How does a small helical protein grip a surface where greasy side chains lie among polar backbone groups? It has to cover the hydrophobic patches while compensating for any hydrogen bonds to water that it displaces. That is the problem posed by this site on a KOW domain-containing protein, formed mostly from strands and loops.

The target sequence: MNKLEYIPGDIVKIEYGKATGKIGFVTITFLRRKGCYSLVVFIGKGFQGSSKDDWIQTYNDEVSPIPLTTEILEKNGWVKEVMSRGVKNSHWVYTKPDIEEYGYFPIYIEKGIGDEFDVYPFTDNHDCKQIAYIKYVHQLQHILFGLGLNSEMEV

The starting binder, 90 residues long: MIEPVKRALRMLREAFPDIPPPAEAFQMLLEYAQERGKYASLPELYRNDPQFRQIHRSLMMILKIVKAQGKPEELIRAVEDGIRALNAAQ

Folding the sequences together gives this model.
């Protein structure tokens, strides 16, 4: 409520004003006064945009998060694979290829119940505790950012 | 130590006279770095201050926008130099 939910790079949807319904990413945040955060959201196509209308000043409570979906994961390079712990415990996960030195991206994602996704460290340990339980694109971006990975995403 | 940031700010204001947010982001970072520089070096801030890293991420986003819009090489270099000065961990 009075807490800043978003950081620079986060994908949000604008919910108020002339840009309502536009999706973009946060570029900067301002503390206006205690409990009042404003955001500048860039709504150009990707990083394209040539006018001041592509830079939207809004507020932390006037944007909404973007639901994470399997389509968004796949659009952002996550690949659906079967993970097996033997013949009885196979299930679908999302992982990213192309960590050449180690052969593994450091996390994988399972589609959870409802709208939710479970994020796990990528290890051989079947008892490994999940890192996070997420519903939104910006929550995945926070995990990637915290791990020092590329957290830019398209929706 | 912050002179490349001041140059980037000046050039951003000249290149985007009608679009304040790029210059505002550099101004915010300059003010934050000057205040925190009283207590820690910039490499220490980069390694140990999550808020400093978030500001750096904001600048990287702005750099990508500047590059995508085909702005002059001199501006791109000034922005990169400003970011590099704040990311002295390299």

Every structure and binding outcome here is predicted by computation; none is measured in a laboratory. Each design makes its replacements together in the baseline, the best binder so far, so the outcome belongs to the whole set. Residues are the binder's unless marked as the target's.

## Design 1

Suppose a colleague claims that Met28→Ile/Ile65→Val/Ala68→Gly binds more poorly than the starting binder. Do the predictions agree? Yes, predicted binding is poorer.

In the baseline, Ile65 lies against the target's aromatic Phe25, Phe42, Phe47 and Trp55, Ala68 meets target Phe47, and Met28 only grazes the surface. The variant cannot be placed reliably. Valine and glycine plausibly cover less of the rings, and glycine may also loosen helix 4.

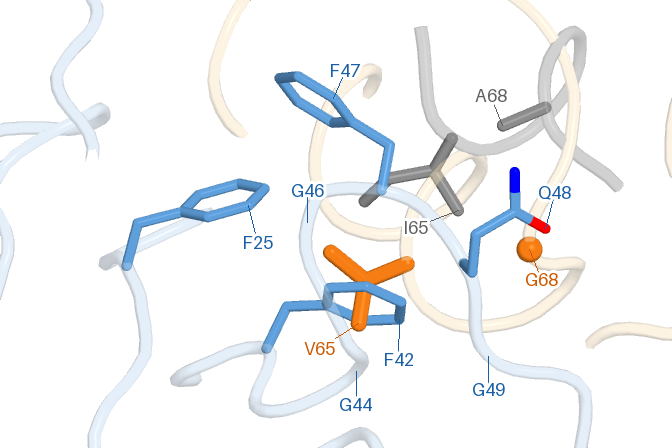
Ile65→Val/Ala68→Gly overlaid on the baseline pose near target Phe25, Phe42 and Phe47, with old side chains gray, new ones orange and target residues blue. Dashes in these pictures mark polar contacts in a single prediction; a bond that most other predictions lack is treated as absent in the text.

## Design 2

Is Met28→Tyr/Met61→Gln/Gln69→Phe an improvement or a regression? A regression in predicted binding.

Met61 normally covers target Gly9 and Phe25, while Gln69 hydrogen-bonds to the backbone of target Gly49. No dependable complex emerges, so we reason from chemistry: glutamine puts a polar amide on a greasy patch, and a phenylalanine side chain cannot supply that hydrogen bond.

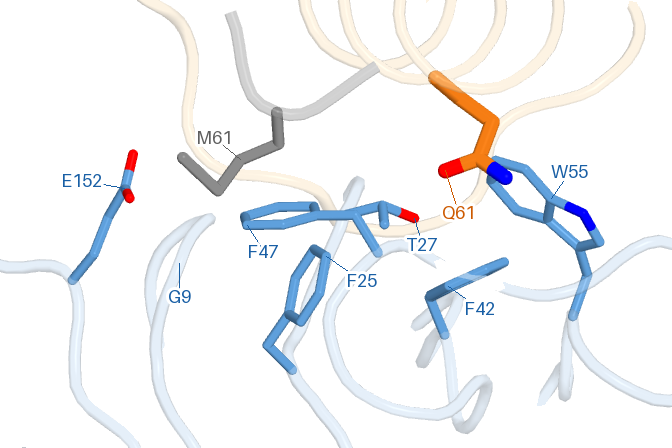
Met61→Gln overlaid on the baseline pose near target Gly9, Phe25 and Thr27.

## Design 3

What is the net effect of Pro20→Gly/Arg53→Gln/Asn87→Asp? A large predicted gain in binding, and all three replacements enter the baseline.

None of the new residues touches the target steadily, and of the old ones only Arg53 brushes it, at target Phe145. Elsewhere, Phe16, Pro21 and Phe26 gain contacts with target Trp55, Gln57 and Ile28, respectively, while Glu24 leaves target Phe30 and Arg57 loses its hydrogen bonds. Glycine might let the loop before helix 2 settle differently, but contacts at the replaced positions do not explain the gain.

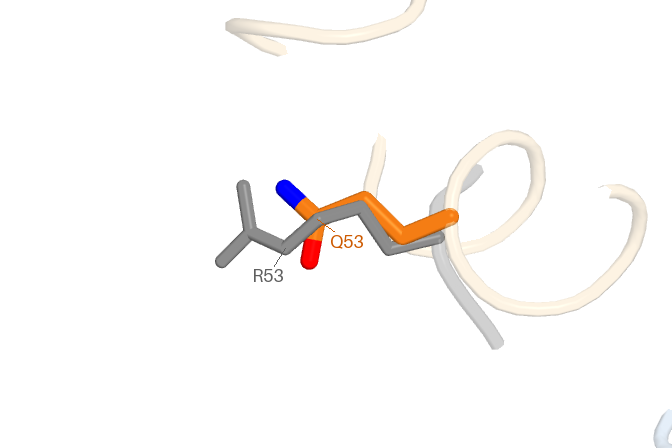
Arg53→Gln, with the old binder overlaid on the new pose and no target residue near enough to draw.

## Design 4

Does Ala25→Met/Tyr32→Phe/Arg57→Ser make the binder stickier? No, it is predicted to be less sticky.

On helix 2, Met25 keeps alanine's contact with target Ile28 and extends to target Phe30, Ser38 and Val40. Phe32, like tyrosine, meets target Phe30. On helix 4, however, Arg57 spans target Ile7, Pro8 and Phe145, whereas serine reaches only the proline. Losing that long side chain may outweigh the added packing.

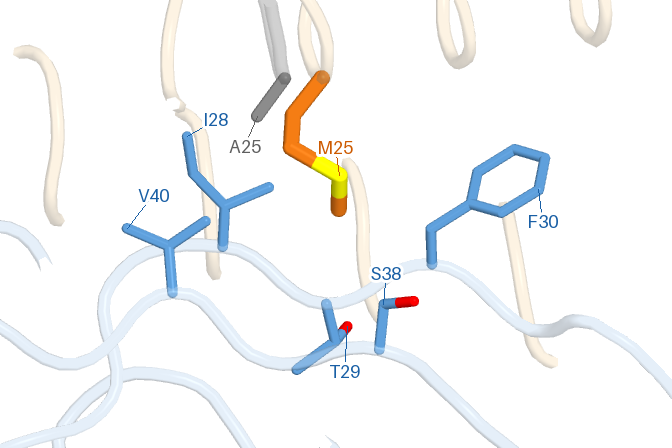
Ala25→Met beside target Ile28, Phe30, Ser38 and Val40.

## Design 5

Does Phe16→Arg/Leu29→Ile/Arg57→Asn weaken or strengthen the association? It is predicted to weaken it greatly.

The baseline rests Phe16, in a loop, on target Trp55 and Leu29 on target Phe30. The variant's placement is uncertain, but each change is suspect: arginine brings charge to an aromatic contact, isoleucine suits helices less well than leucine, and asparagine lacks the reach of Arg57.

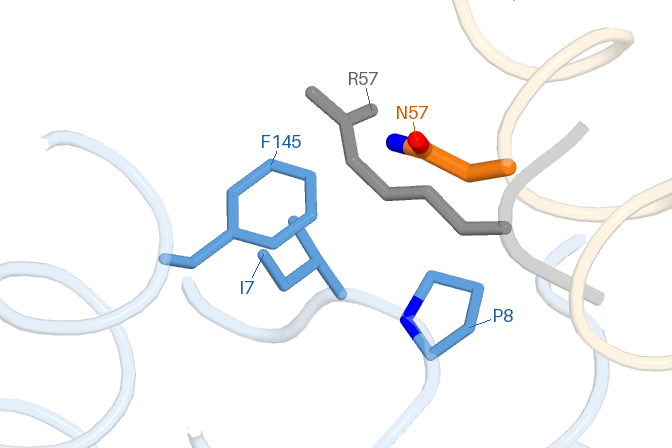
Arg57→Asn with target Ile7, Pro8 and Phe145.

## Design 6

Would you side with someone who expects Phe26→His/Leu29→Phe/Arg57→Tyr to bind more poorly than the baseline? The computation does: modelled binding is far poorer.

No trustworthy arrangement is found, so the new contacts are unknown. Histidine is probably a less suitable partner than phenylalanine for the target's nonpolar Ile28. Rigid rings may also fit badly where Leu29 meets target Phe30 and where flexible Arg57 lies.

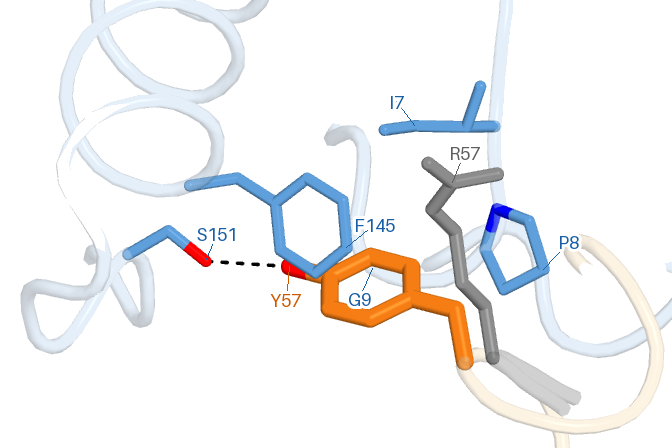
Arg57→Tyr among target Ile7, Pro8, Phe145 and Ser151.

## Design 7

For binding, is Ile19→Gln/Met61→Ile/Ile62→Phe a step forward or back? A predicted step forward, and this set joins the baseline.

On helix 4, Phe62 keeps isoleucine's contacts with target Thr27 and Trp55 and adds target Ile28. Ile61 retains target Pro8 but gives up methionine's hold on target Gly9 and Phe25. In the loop, Gln19 drops a glancing contact with target Lys52. Elsewhere, Gln54 gains target Pro8, while Ile65 leaves target Phe25 and Phe42. The larger ring at 62 may more than repay these losses, though it is not tested alone.

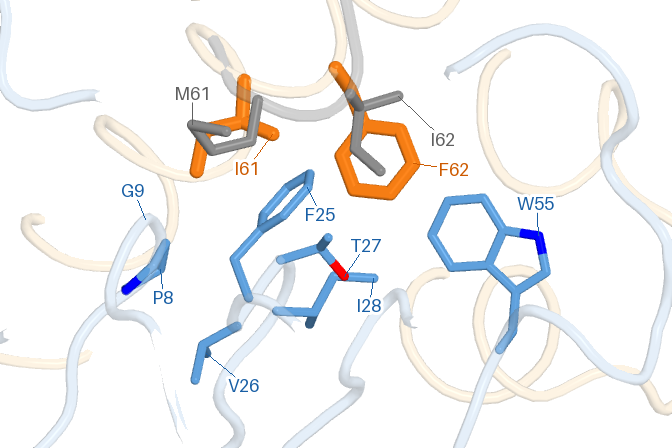
Met61→Ile/Ile62→Phe with target Pro8, Phe25, Thr27, Ile28 and Trp55.

## Design 8

Where does Pro21→Asn/Gln51→Tyr/Ala68→Thr leave binding on balance? At a large predicted loss.

Pro21 nestles against target Val40, Trp55 and Gln57, and Gln51 hydrogen-bonds to the backbone of target Thr29 and Leu31. Without a credible model of the new complex, we can only infer that asparagine sacrifices nonpolar packing and tyrosine cannot reproduce the amide's bonds. Threonine may also crowd target Phe47.

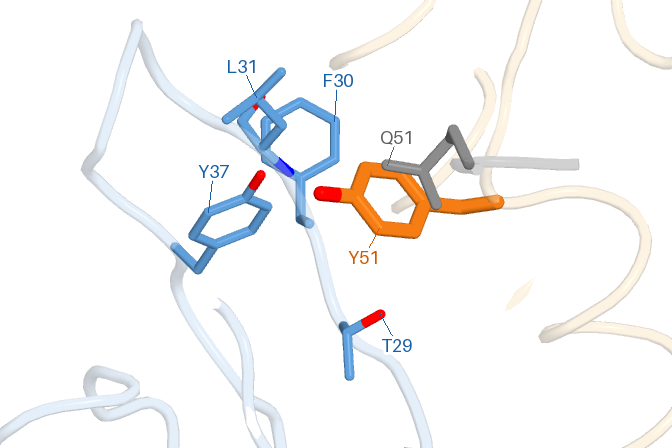
Gln51→Tyr near target Thr29, Phe30, Leu31 and Tyr37.

## Design 9

Is the binder stickier with Pro22→Leu/Met28→Tyr/Phe62→Ile? No, its computed grip is weaker.

Leu22 preserves proline's contact with target Trp55. Tyr28 stays on target Phe30, as methionine does, and even adds a hydrogen bond to the backbone of target Leu31. But Ile62 merely skims target Thr27, abandoning target Ile28 and Trp55, while Pro21 and Tyr32 lose target Val40 and Phe30, respectively. The new bond apparently cannot make up for the lost packing.

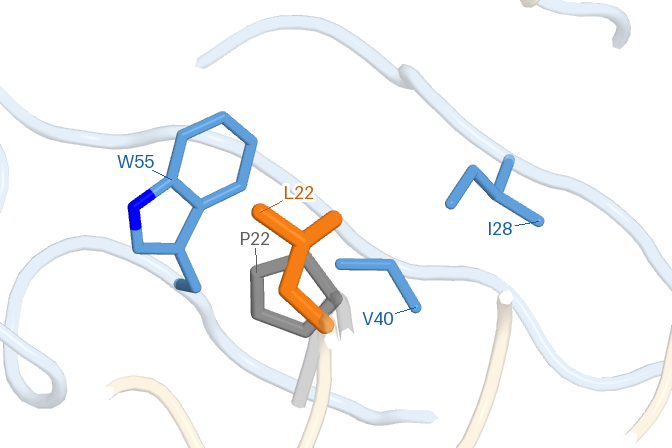
Pro22→Leu beside target Ile28, Val40 and Trp55.

## Design 10

Does Phe16→Leu/Phe26→Met/Tyr32→Met tighten or loosen the association? It loosens the predicted association sharply.

The original rings meet target Trp55, Ile28 and Phe30, respectively. Their substitutes are all hydrophobic, yet no convincing bound position is found. Greasiness alone seems insufficient: broad, flat rings may be needed for these contacts or for the binder's own fold.

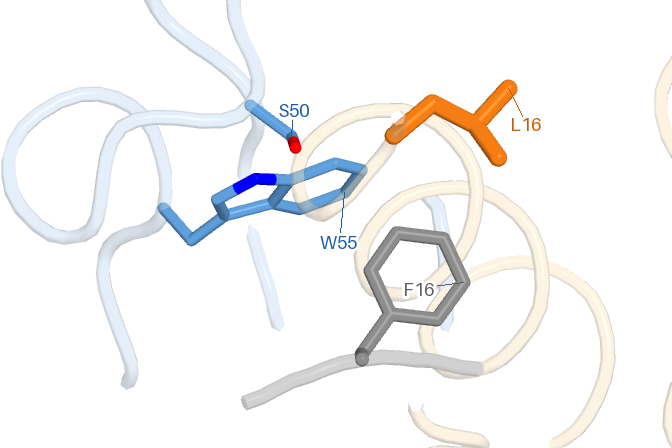
Phe16→Leu overlaid on the baseline pose near target Ser50 and Trp55.

## Design 11

A colleague thinks Pro50→Gln/Ser58→Val/Ile65→Phe binds more poorly. Is that so? No, predicted binding is comparable, and the baseline stays.

Gln50 gives up proline's contact with target Leu31. Val58 exchanges serine's hydrogen bond to the backbone of target Thr27 for packing against target Pro8 and Ile28. Phe65 keeps target Phe47 and adds target Trp55. Gains and losses along helix 4 appear to cancel.

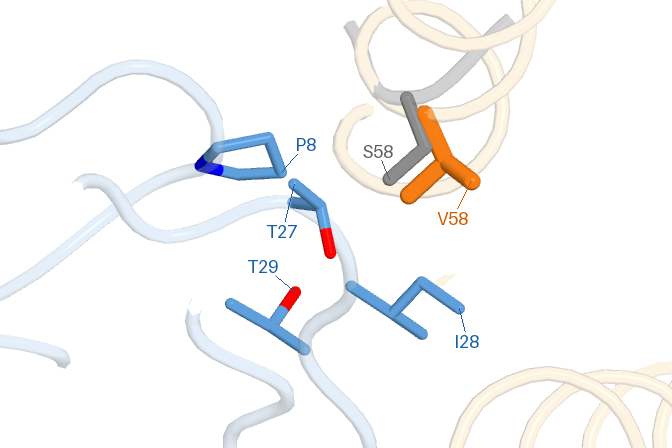
Ser58→Val with target Pro8, Thr27, Ile28 and Thr29.

## Design 12

Should we expect improvement or regression from Tyr32→Arg/Ile61→Arg/Phe62→Met? A severe regression in modelled binding.

The binder shifts, and none of the new side chains holds a steady contact, whereas their predecessors cover target Phe30, Pro8, Thr27, Ile28 and Trp55. Leu29 also leaves target Phe30. The cost of burying charge against nonpolar surface is a likely cause, along with losing the ring at 62.

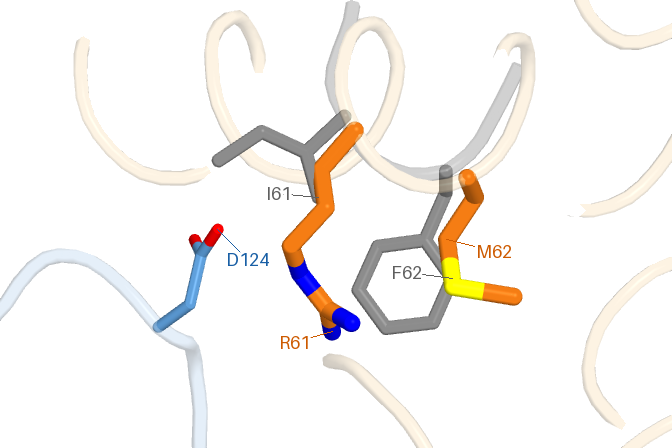
Ile61→Arg/Phe62→Met near target Asp124, with the old binder overlaid on the new pose.

## Design 13

What does Met28→Tyr/Arg57→Glu/Ala68→Tyr do to binding overall? It brings a heavy predicted loss.

In this baseline, Arg57 both packs and hydrogen-bonds to the backbone of target Pro8. Glutamate is shorter, oppositely charged and unable to donate that bond. Tyrosine may be too bulky where Ala68 meets target Phe47, although design 9 suggests there is room at 28. The variant has no reliable placement against which to check these ideas.

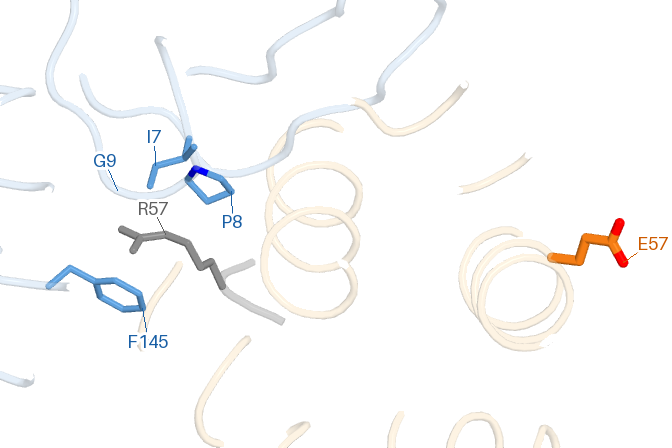
Arg57→Glu overlaid on the baseline pose near target Ile7, Pro8 and Phe145.

## Design 14

Does Leu29→Met/Gln51→Asn/Arg57→Lys give a stickier binder? No, a less sticky one, by prediction.

Met29 still meets target Phe30. The shorter Asn51 keeps the backbone hydrogen bond to target Leu31 but loses the one to target Thr29. Lys57 preserves arginine's packing without its bond to target Pro8. Nearby, Gln54 trades target Ile7 and Pro8 for a bond to target Thr29, and Met60 leaves target Phe145. Exact length and geometry seem to matter even among close chemical relatives.

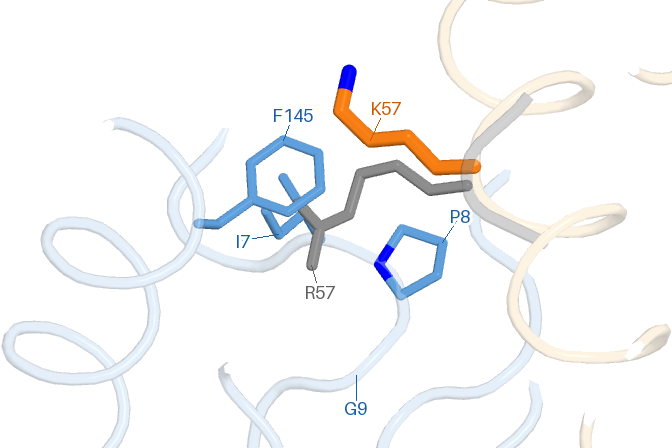
Arg57→Lys beside target Ile7, Pro8, Gly9 and Phe145.

## Design 15

Is the association weaker or stronger with Pro22→Leu/Ile61→Met/Phe62→Ile? It is computed to be weaker.

Leu22 keeps target Trp55 and adds target Ile28, while Met61 moves from target Pro8 to target Gly9, Phe25 and Thr27. Ile62 maintains none of phenylalanine's contacts. As in design 9, this points to the ring's value, but both designs also carry Leu22 and lose the contact between Pro21 and target Val40, so the causes remain entangled.

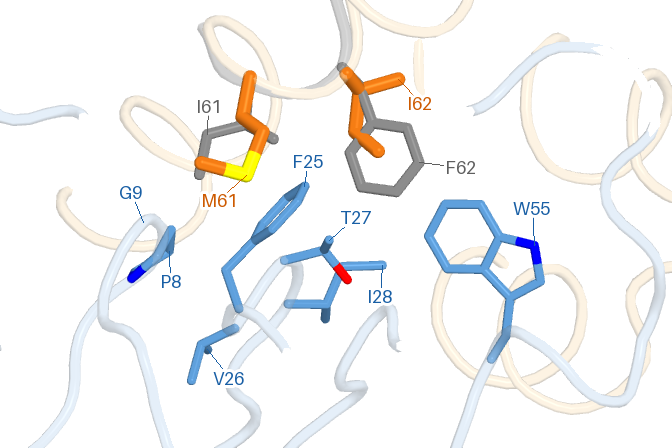
Ile61→Met/Phe62→Ile with target Gly9, Phe25, Thr27, Ile28 and Trp55.

## What does this target want?

The best binder is design 7, which combines Pro20→Gly/Arg53→Gln/Asn87→Asp with Ile19→Gln/Met61→Ile/Ile62→Phe. It is predicted to bind far better than the starting binder, through a confidently modelled interface.

Its sequence: MIEPVKRALRMLREAFPDQGPPAEAFQMLLEYAQERGKYASLPELYRNDPQFQQIHRSLMIFLKIVKAQGKPEELIRAVEDGIRALDAAQ

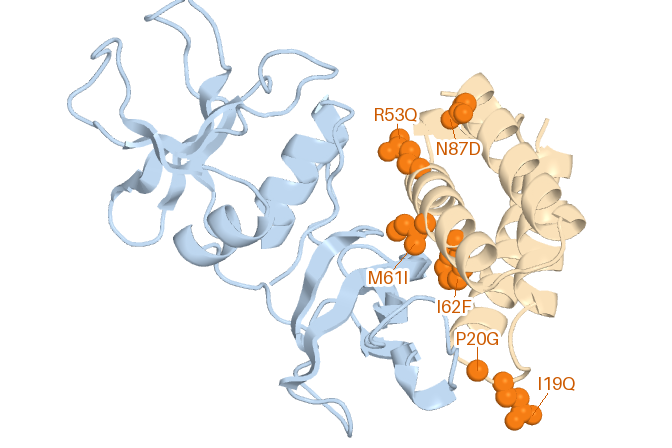
The whole final complex, with the target pale blue, the binder pale orange and side chains that differ from the start as orange spheres.

The predictions favor well-shaped hydrophobic cover over the target's strands: aromatic Phe16 and Phe62 with compact Pro21 and Pro22 around target Trp55, Ala25 and Phe26 on target Ile28, and Met28, Leu29 and Tyr32 on target Phe30. They also favor nonpolar residues at 61, against target Pro8, and at 65 and 68, against target Phe47.

Among polar residues, they favor side chains that reach the target's backbone: glutamine at 51 for target Thr29 and Leu31, and arginine at 57 for target Pro8, lying across target Ile7 and Phe145 as well. Serine's bond at 58 appears exchangeable for packing.

Since every replacement comes in company, these preferences are inferences. With that caution, the predictions argue against putting charge at the hydrophobic positions, removing the aromatic rings, and shortening 51 or 57 or making them aromatic. They also favor keeping Gly20, Gln53 and Asp87 as a set, even though none steadily touches the target.